Substitutions in a nanobody designed against a Helicobacter DUF4406 domain-containing protein

The target is a DUF4406 domain-containing protein from Helicobacter.

Target sequence: MMIFVSSPYAAVLSSIKDEAEALSTITSLALDGCKAVVDMGYIPLSPVLAFEGVYNERTQRDCAIGASLEMLKKCDAIYIVRSPYNEYSQGMILEKELATRLNMLIYEGVRNGNTRL

Starting nanobody, numbered sequentially along the chain: QVQLVESGGGSVQAGGSLRLSCVASGDTFRLKIMGWFRQAPGKEREGVAALVIGFGLTYYADSVKGRFTVSLDNAKNTVYLQMNSLKPEDTALYYCAAMSSFTTEPLNPSLYSYWGQGTQVTVSA

All structures and effects on binding described here come from computational prediction, not laboratory measurement.

Trial 1 tests the binder substitution p.Phe55Met in silico, and it looks like a downgrade from the parent, meaning the best design so far. Phe55, in CDR2, rests against target Leu69, Glu70, Lys73 and Leu98. Methionine keeps only the first two, suggesting that a flexible chain covers this helical surface less well than a flat ring.

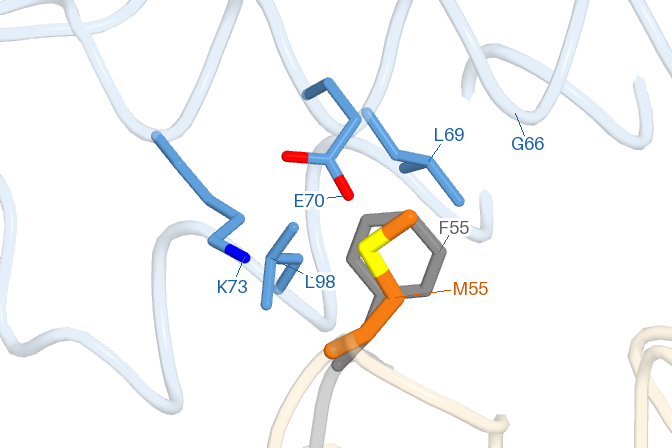
Binder p.Phe55Met beside target Leu69, Glu70, Lys73 and Leu98, with the old side chain gray, the new one orange and target residues blue. Dashes in these pictures mark polar contacts in a single prediction; the text counts only contacts that most of the models share.

In trial 2, p.Phe55Val leaves the predicted hold on the target much looser. Valine touches the same four target residues, and binder Thr58 gains a hydrogen bond to target Arg101, so the contacts alone do not explain the drop. A short, branched side chain may simply bury less surface.

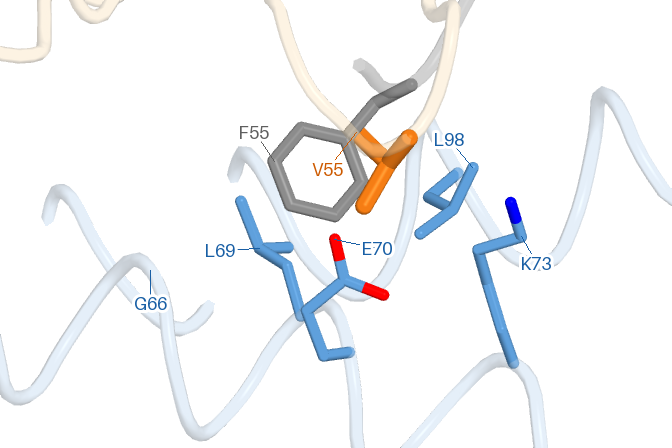
Binder p.Phe55Val with target Leu69, Glu70, Lys73 and Leu98.

Trial 3, p.Phe102Tyr, is predicted to be indistinguishable from the parent. This CDR3 phenylalanine lies against target Asp62, Ile65, Gly66, Leu69 and Leu94, and its backbone hydrogen-bonds to Asp62 and Gln90. Tyrosine gives up Leu69 and the Gln90 bond but retains the rest, apparently enough to compensate. Phe102 stays for now.

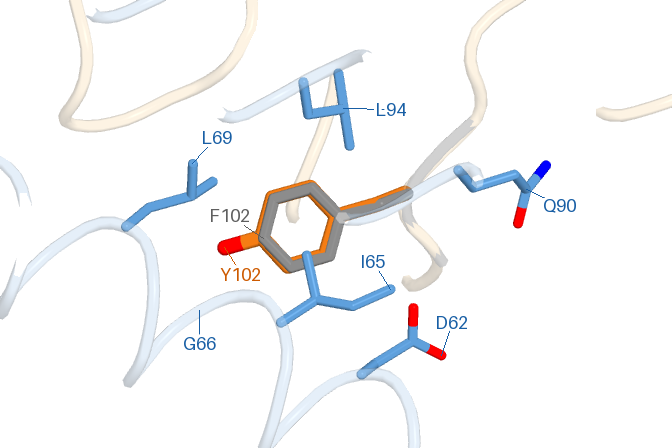
Binder p.Phe102Tyr with target Asp62, Ile65, Gly66, Leu69, Gln90 and Leu94.

In trial 4, the p.Phe55Leu substitution sharply reduces predicted affinity. The variant cannot be placed reliably on the target, so there are no new contacts to compare. Leucine is hydrophobic like phenylalanine, which suggests that hydrophobicity alone is insufficient here.

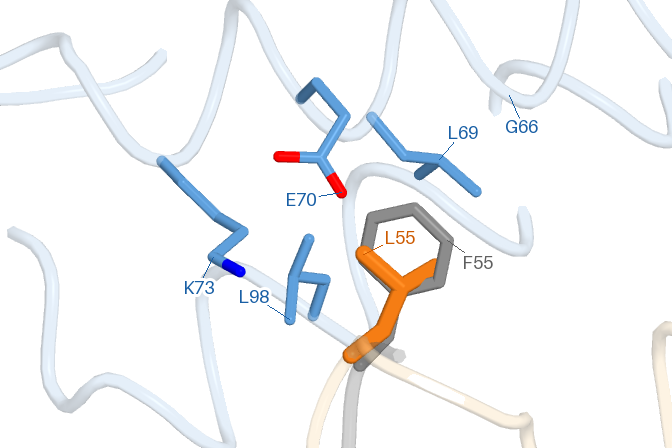
Binder p.Phe55Leu with target Leu69, Glu70, Lys73 and Leu98.

Modelled in trial 5, p.Phe55Ile looks like a large downgrade. Again the binding arrangement is too uncertain to interpret. The aliphatic replacements together imply that the target patch around Leu69 and Leu98 prefers a broad aromatic face, and Phe55 is retained.

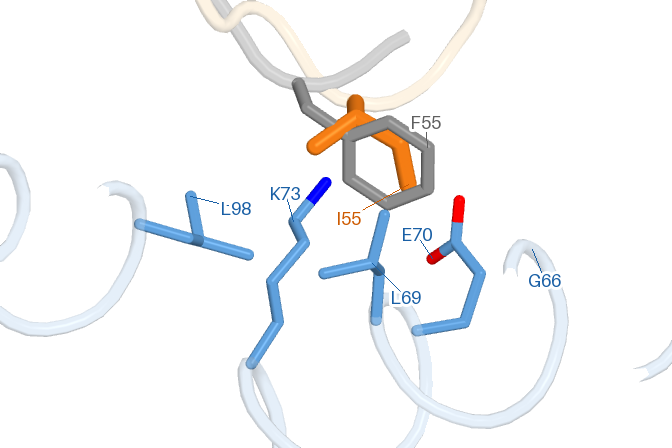
Binder p.Phe55Ile with target Leu69, Glu70, Lys73 and Leu98.

In trial 6, p.Leu57Met tightens the predicted hold on the target. Leu57, in CDR2, contacts target Glu97, Leu98 and Arg101. Methionine keeps the first two, while the backbone of binder Phe55 gains a hydrogen bond to Arg101. The unbranched side chain may let the loop settle more favorably against the helix. This variant becomes the parent.

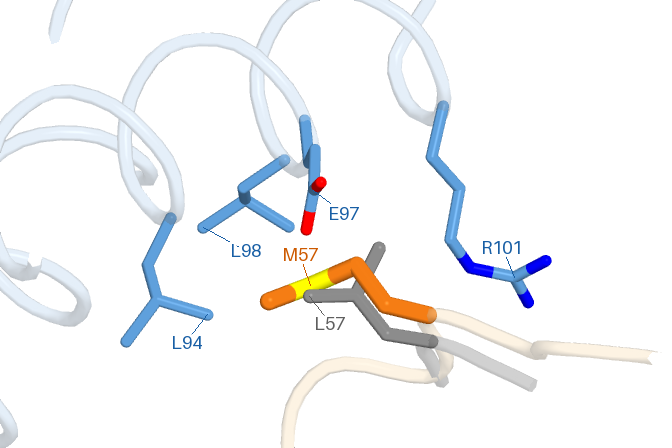
Binder p.Leu57Met with target Glu97, Leu98 and Arg101.

Trial 7, p.Tyr59Phe, probably binds more loosely than the parent, according to the prediction. The CDR2 ring still touches target Glu97, but without its hydroxyl it cannot hydrogen-bond to the carboxylate. Target Arg101 also exchanges its bonds to the binder backbone at Phe55 and Gly56 for bonds to Thr58. Either change could contribute, and Tyr59 stays.

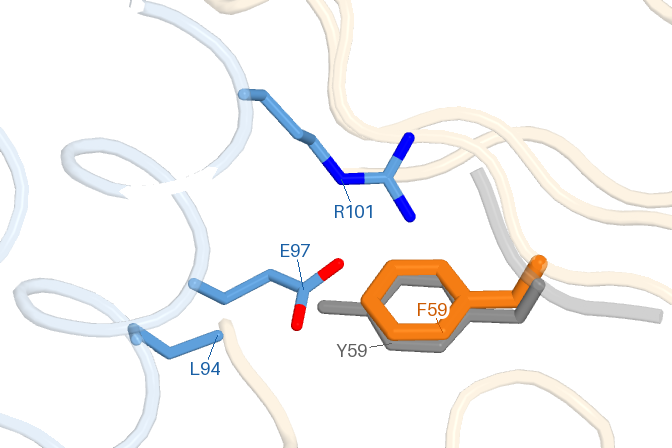
Binder p.Tyr59Phe with target Leu94, Glu97 and Arg101.

In trial 8, the paired substitutions p.Phe55Tyr and p.Ser101His reduce predicted affinity. Tyr55 preserves the ring's contacts and adds hydrogen bonds to target Glu70 and the Gly66 backbone. In CDR3, His101 keeps serine's hydrogen bond to target Asp62 and also leans against it. These added contacts do not account for the decline, which this trial cannot assign to either substitution. Neither is kept.

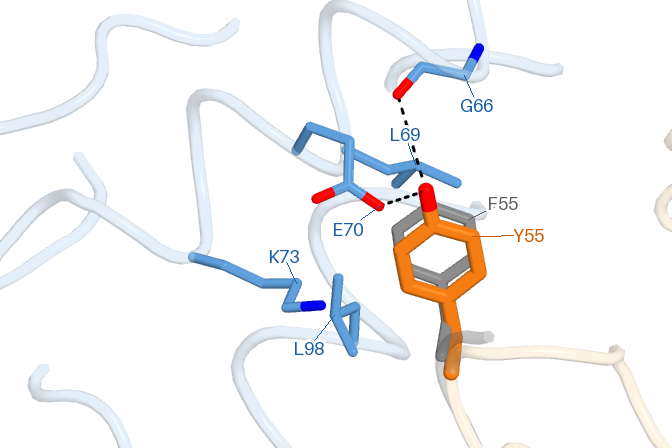
Binder p.Phe55Tyr with target Gly66, Leu69, Glu70, Lys73 and Leu98.

Trial 9 examines p.Tyr59Val, a large downgrade in silico. Tyrosine both touches and hydrogen-bonds to target Glu97, whereas valine makes no lasting contact with the target. Alongside the milder effect of phenylalanine, this suggests that both the reach of the ring and its hydroxyl matter in this parent.

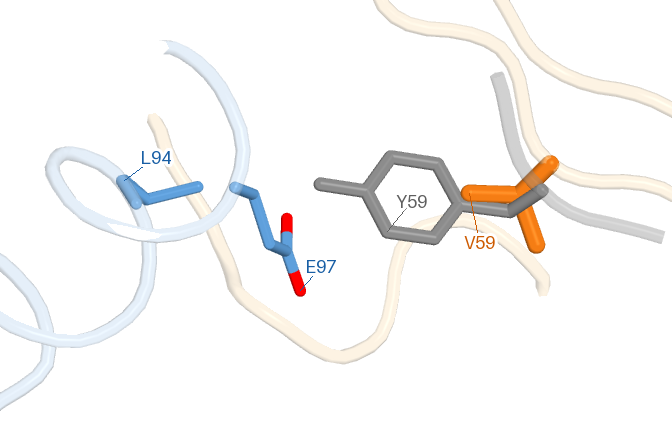
Binder p.Tyr59Val with target Leu94 and Glu97.

In trial 10, p.Phe102His leaves the modelled hold far looser. The backbone bonds to target Asp62 and Gln90 survive, but packing shrinks to Ile65 and Leu94. A smaller, more polar ring probably fills this largely hydrophobic site poorly, and backbone bonds do not appear to make up for it.

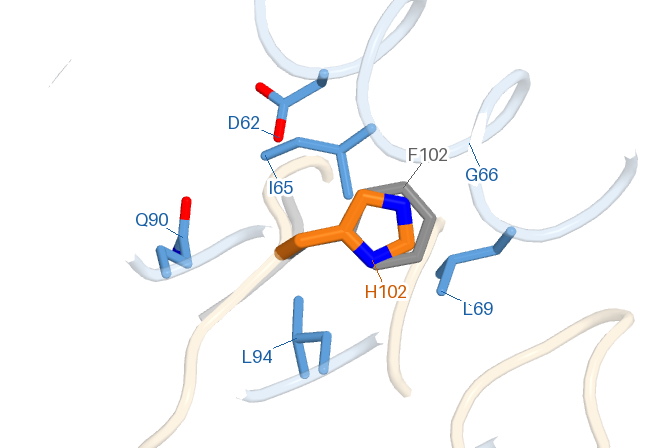
Binder p.Phe102His with target Asp62, Ile65, Gly66, Leu69, Gln90 and Leu94.

Trial 11, combining p.Phe102Tyr and p.Thr104Val, is predicted to bind more tightly than the parent. Tyr102 again loses target Leu69 and the Gln90 bond, and its backbone now bonds to Arg61 as well as Asp62. Val104, also in CDR3, retains threonine's contacts with target Gln90, Ile93 and Leu94, presenting a methyl group in place of a hydroxyl to a mostly nonpolar patch. Tyrosine alone is neutral in trial 3, which hints at a contribution from valine, but that parent differs and valine is not tested alone. Both substitutions are carried forward.

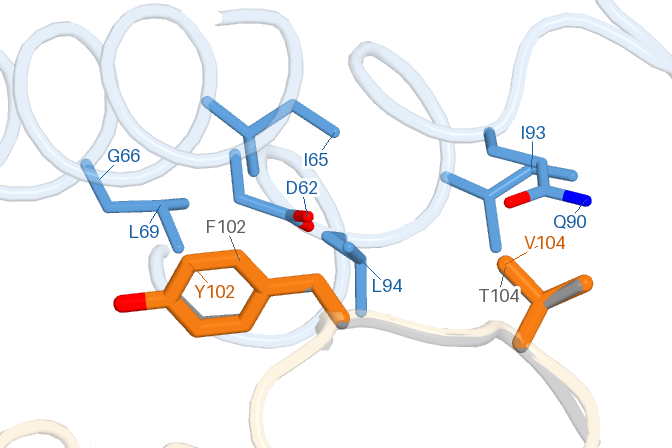
Binder p.Phe102Tyr and p.Thr104Val with target Asp62, Ile65, Gly66, Gln90, Ile93 and Leu94.

In trial 12, the p.Tyr102Gln substitution greatly reduces predicted affinity. The parent's ring covers target Asp62, Ile65, Gly66 and Leu94, whereas the glutamine variant yields no dependable bound arrangement. As with histidine, the likely reason is the loss of a large, mostly nonpolar ring. Tyr102 is retained.

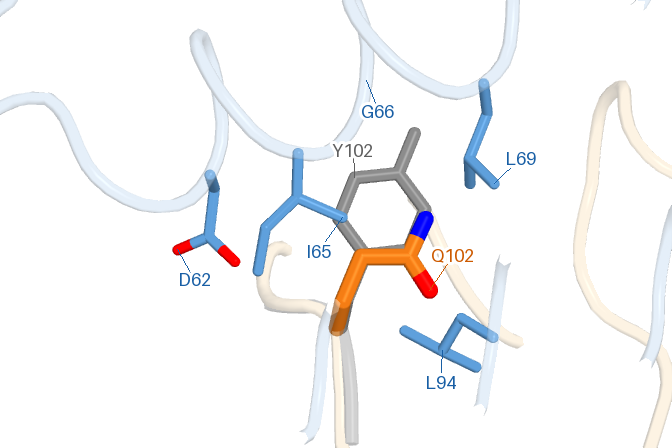
Binder p.Tyr102Gln, overlaid on the parent's pose, with target Asp62, Ile65, Gly66, Leu69 and Leu94.

Computed in trial 13, p.Thr58Asp looks like an upgrade. Thr58, in CDR2, has no consistent target contact in the parent, while aspartate forms a salt bridge and a backbone hydrogen bond with target Arg101. Binder Met57 now touches that arginine too. Binder Gly56 loses its bond to Arg101 and Tyr59 loses its contacts with target Glu97, but the charge pairing plausibly outweighs these losses. This variant becomes the parent.

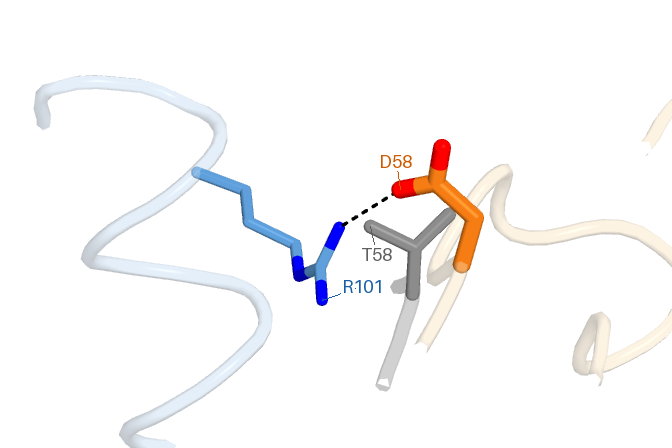
Binder p.Thr58Asp with target Arg101.

In trial 14, p.Ser101Thr leaves the predicted hold about as it was. Serine hydrogen-bonds to target Asp62, whereas threonine only rests against it. The exchange seems roughly even, so this bond may be dispensable. Ser101 stays.

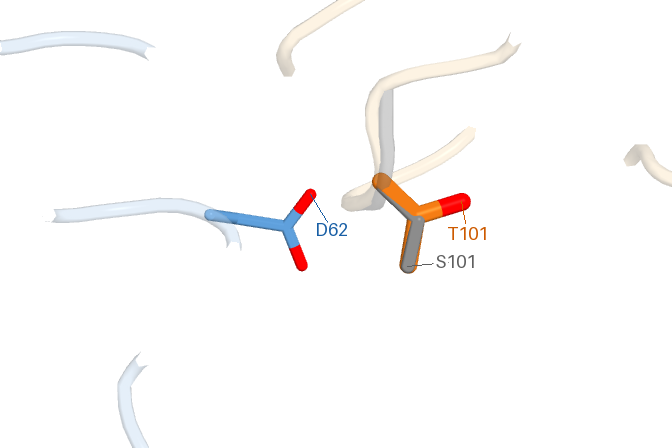
Binder p.Ser101Thr with target Asp62.

Trial 15, p.Val52Ile, is computed to be much the same as the parent. Val52, in CDR2, does not reliably reach the target, and the extra carbon of isoleucine only grazes target Leu94. The added contact is probably too slight to matter, and Val52 stays.

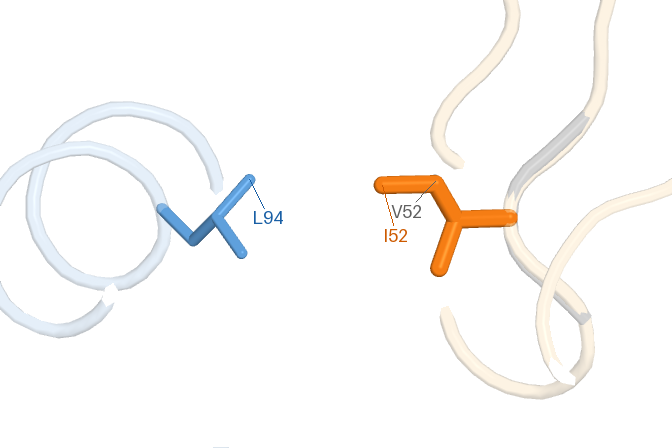
Binder p.Val52Ile with target Leu94.

In trial 16, the p.Phe55Tyr substitution on its own reduces predicted affinity. Phenylalanine in this parent also packs against target Gly66. Tyrosine replaces that contact with a hydrogen bond to the Gly66 backbone, adds another to Glu70 and keeps the remaining packing. These bonds may not repay the cost of stripping water from the hydroxyl, which could also contribute to the result of trial 8. Phe55 is retained.

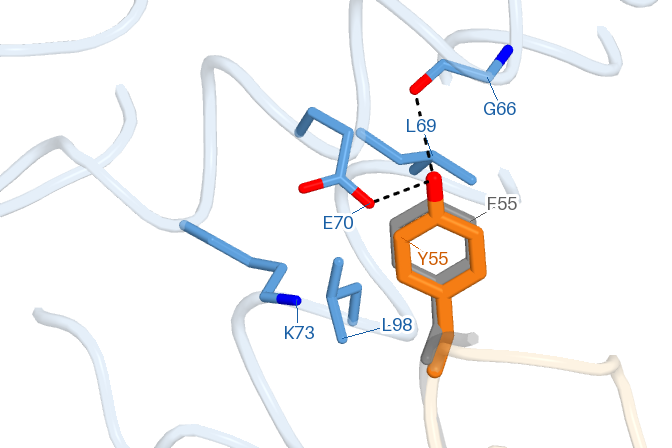
Binder p.Phe55Tyr with target Gly66, Leu69, Glu70, Lys73 and Leu98.

Trial 17 models p.Val52Ile together with p.Ser101Thr, and the pair looks neutral. Ile52 again brushes target Leu94, and Thr101 trades the hydrogen bond to target Asp62 for packing. Binder Tyr59 recovers its bond and packing with target Glu97, with no evident net benefit. The parent is unchanged.

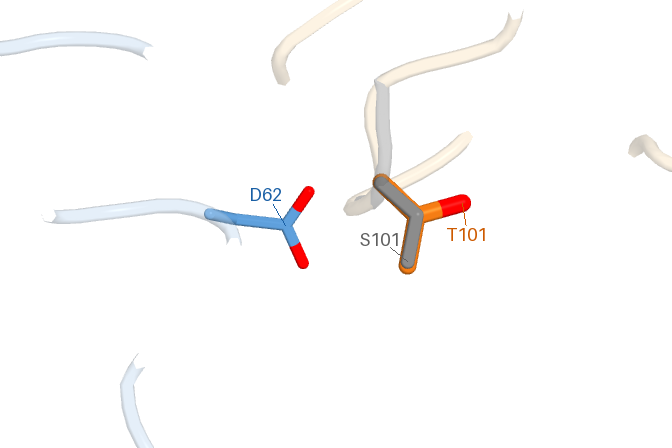
Binder p.Ser101Thr with target Asp62.

The best design overall is that of trial 13, carrying p.Leu57Met, p.Thr58Asp, p.Phe102Tyr and p.Thr104Val. It is predicted to bind far better than the starting nanobody, and its interface is modelled with confidence.

Final sequence: QVQLVESGGGSVQAGGSLRLSCVASGDTFRLKIMGWFRQAPGKEREGVAALVIGFGMDYYADSVKGRFTVSLDNAKNTVYLQMNSLKPEDTALYYCAAMSSYTVEPLNPSLYSYWGQGTQVTVSA

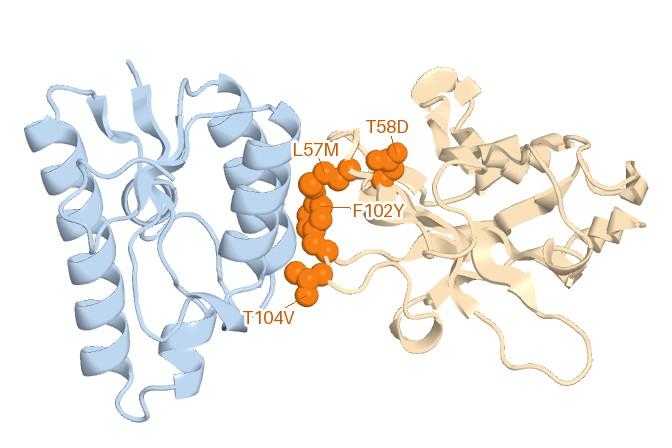
The final complex, with the target pale blue, the binder pale orange and side chains that differ from the start shown as orange spheres.

The predictions favor a binder that sets two aromatic rings against this target's helices. Binder position 55 is best served by phenylalanine, spanning target Gly66, Leu69, Glu70, Lys73 and Leu98. Position 102 takes phenylalanine or tyrosine over target Asp62, Ile65, Gly66 and Leu94, with its backbone bonded to Asp62. Around these, the favored binder residues are a flexible methionine at 57 against target Glu97 and Leu98, an acidic aspartate at 58 paired with target Arg101, and, in combination with Tyr102, a nonpolar valine at 104 against target Gln90, Ile93 and Leu94. Position 101 accepts serine or threonine, and position 52 valine or isoleucine.

The predictions disfavor aliphatic side chains or an added hydroxyl at binder position 55, and smaller polar residues at 102. They also favor keeping Tyr59, although its replacements are tested only before Asp58 is introduced and its contact with target Glu97 is absent from the final model. Extra hydrogen bonds do not by themselves improve predicted binding, which appears to depend more on well-fitted nonpolar packing and a negative charge facing target Arg101.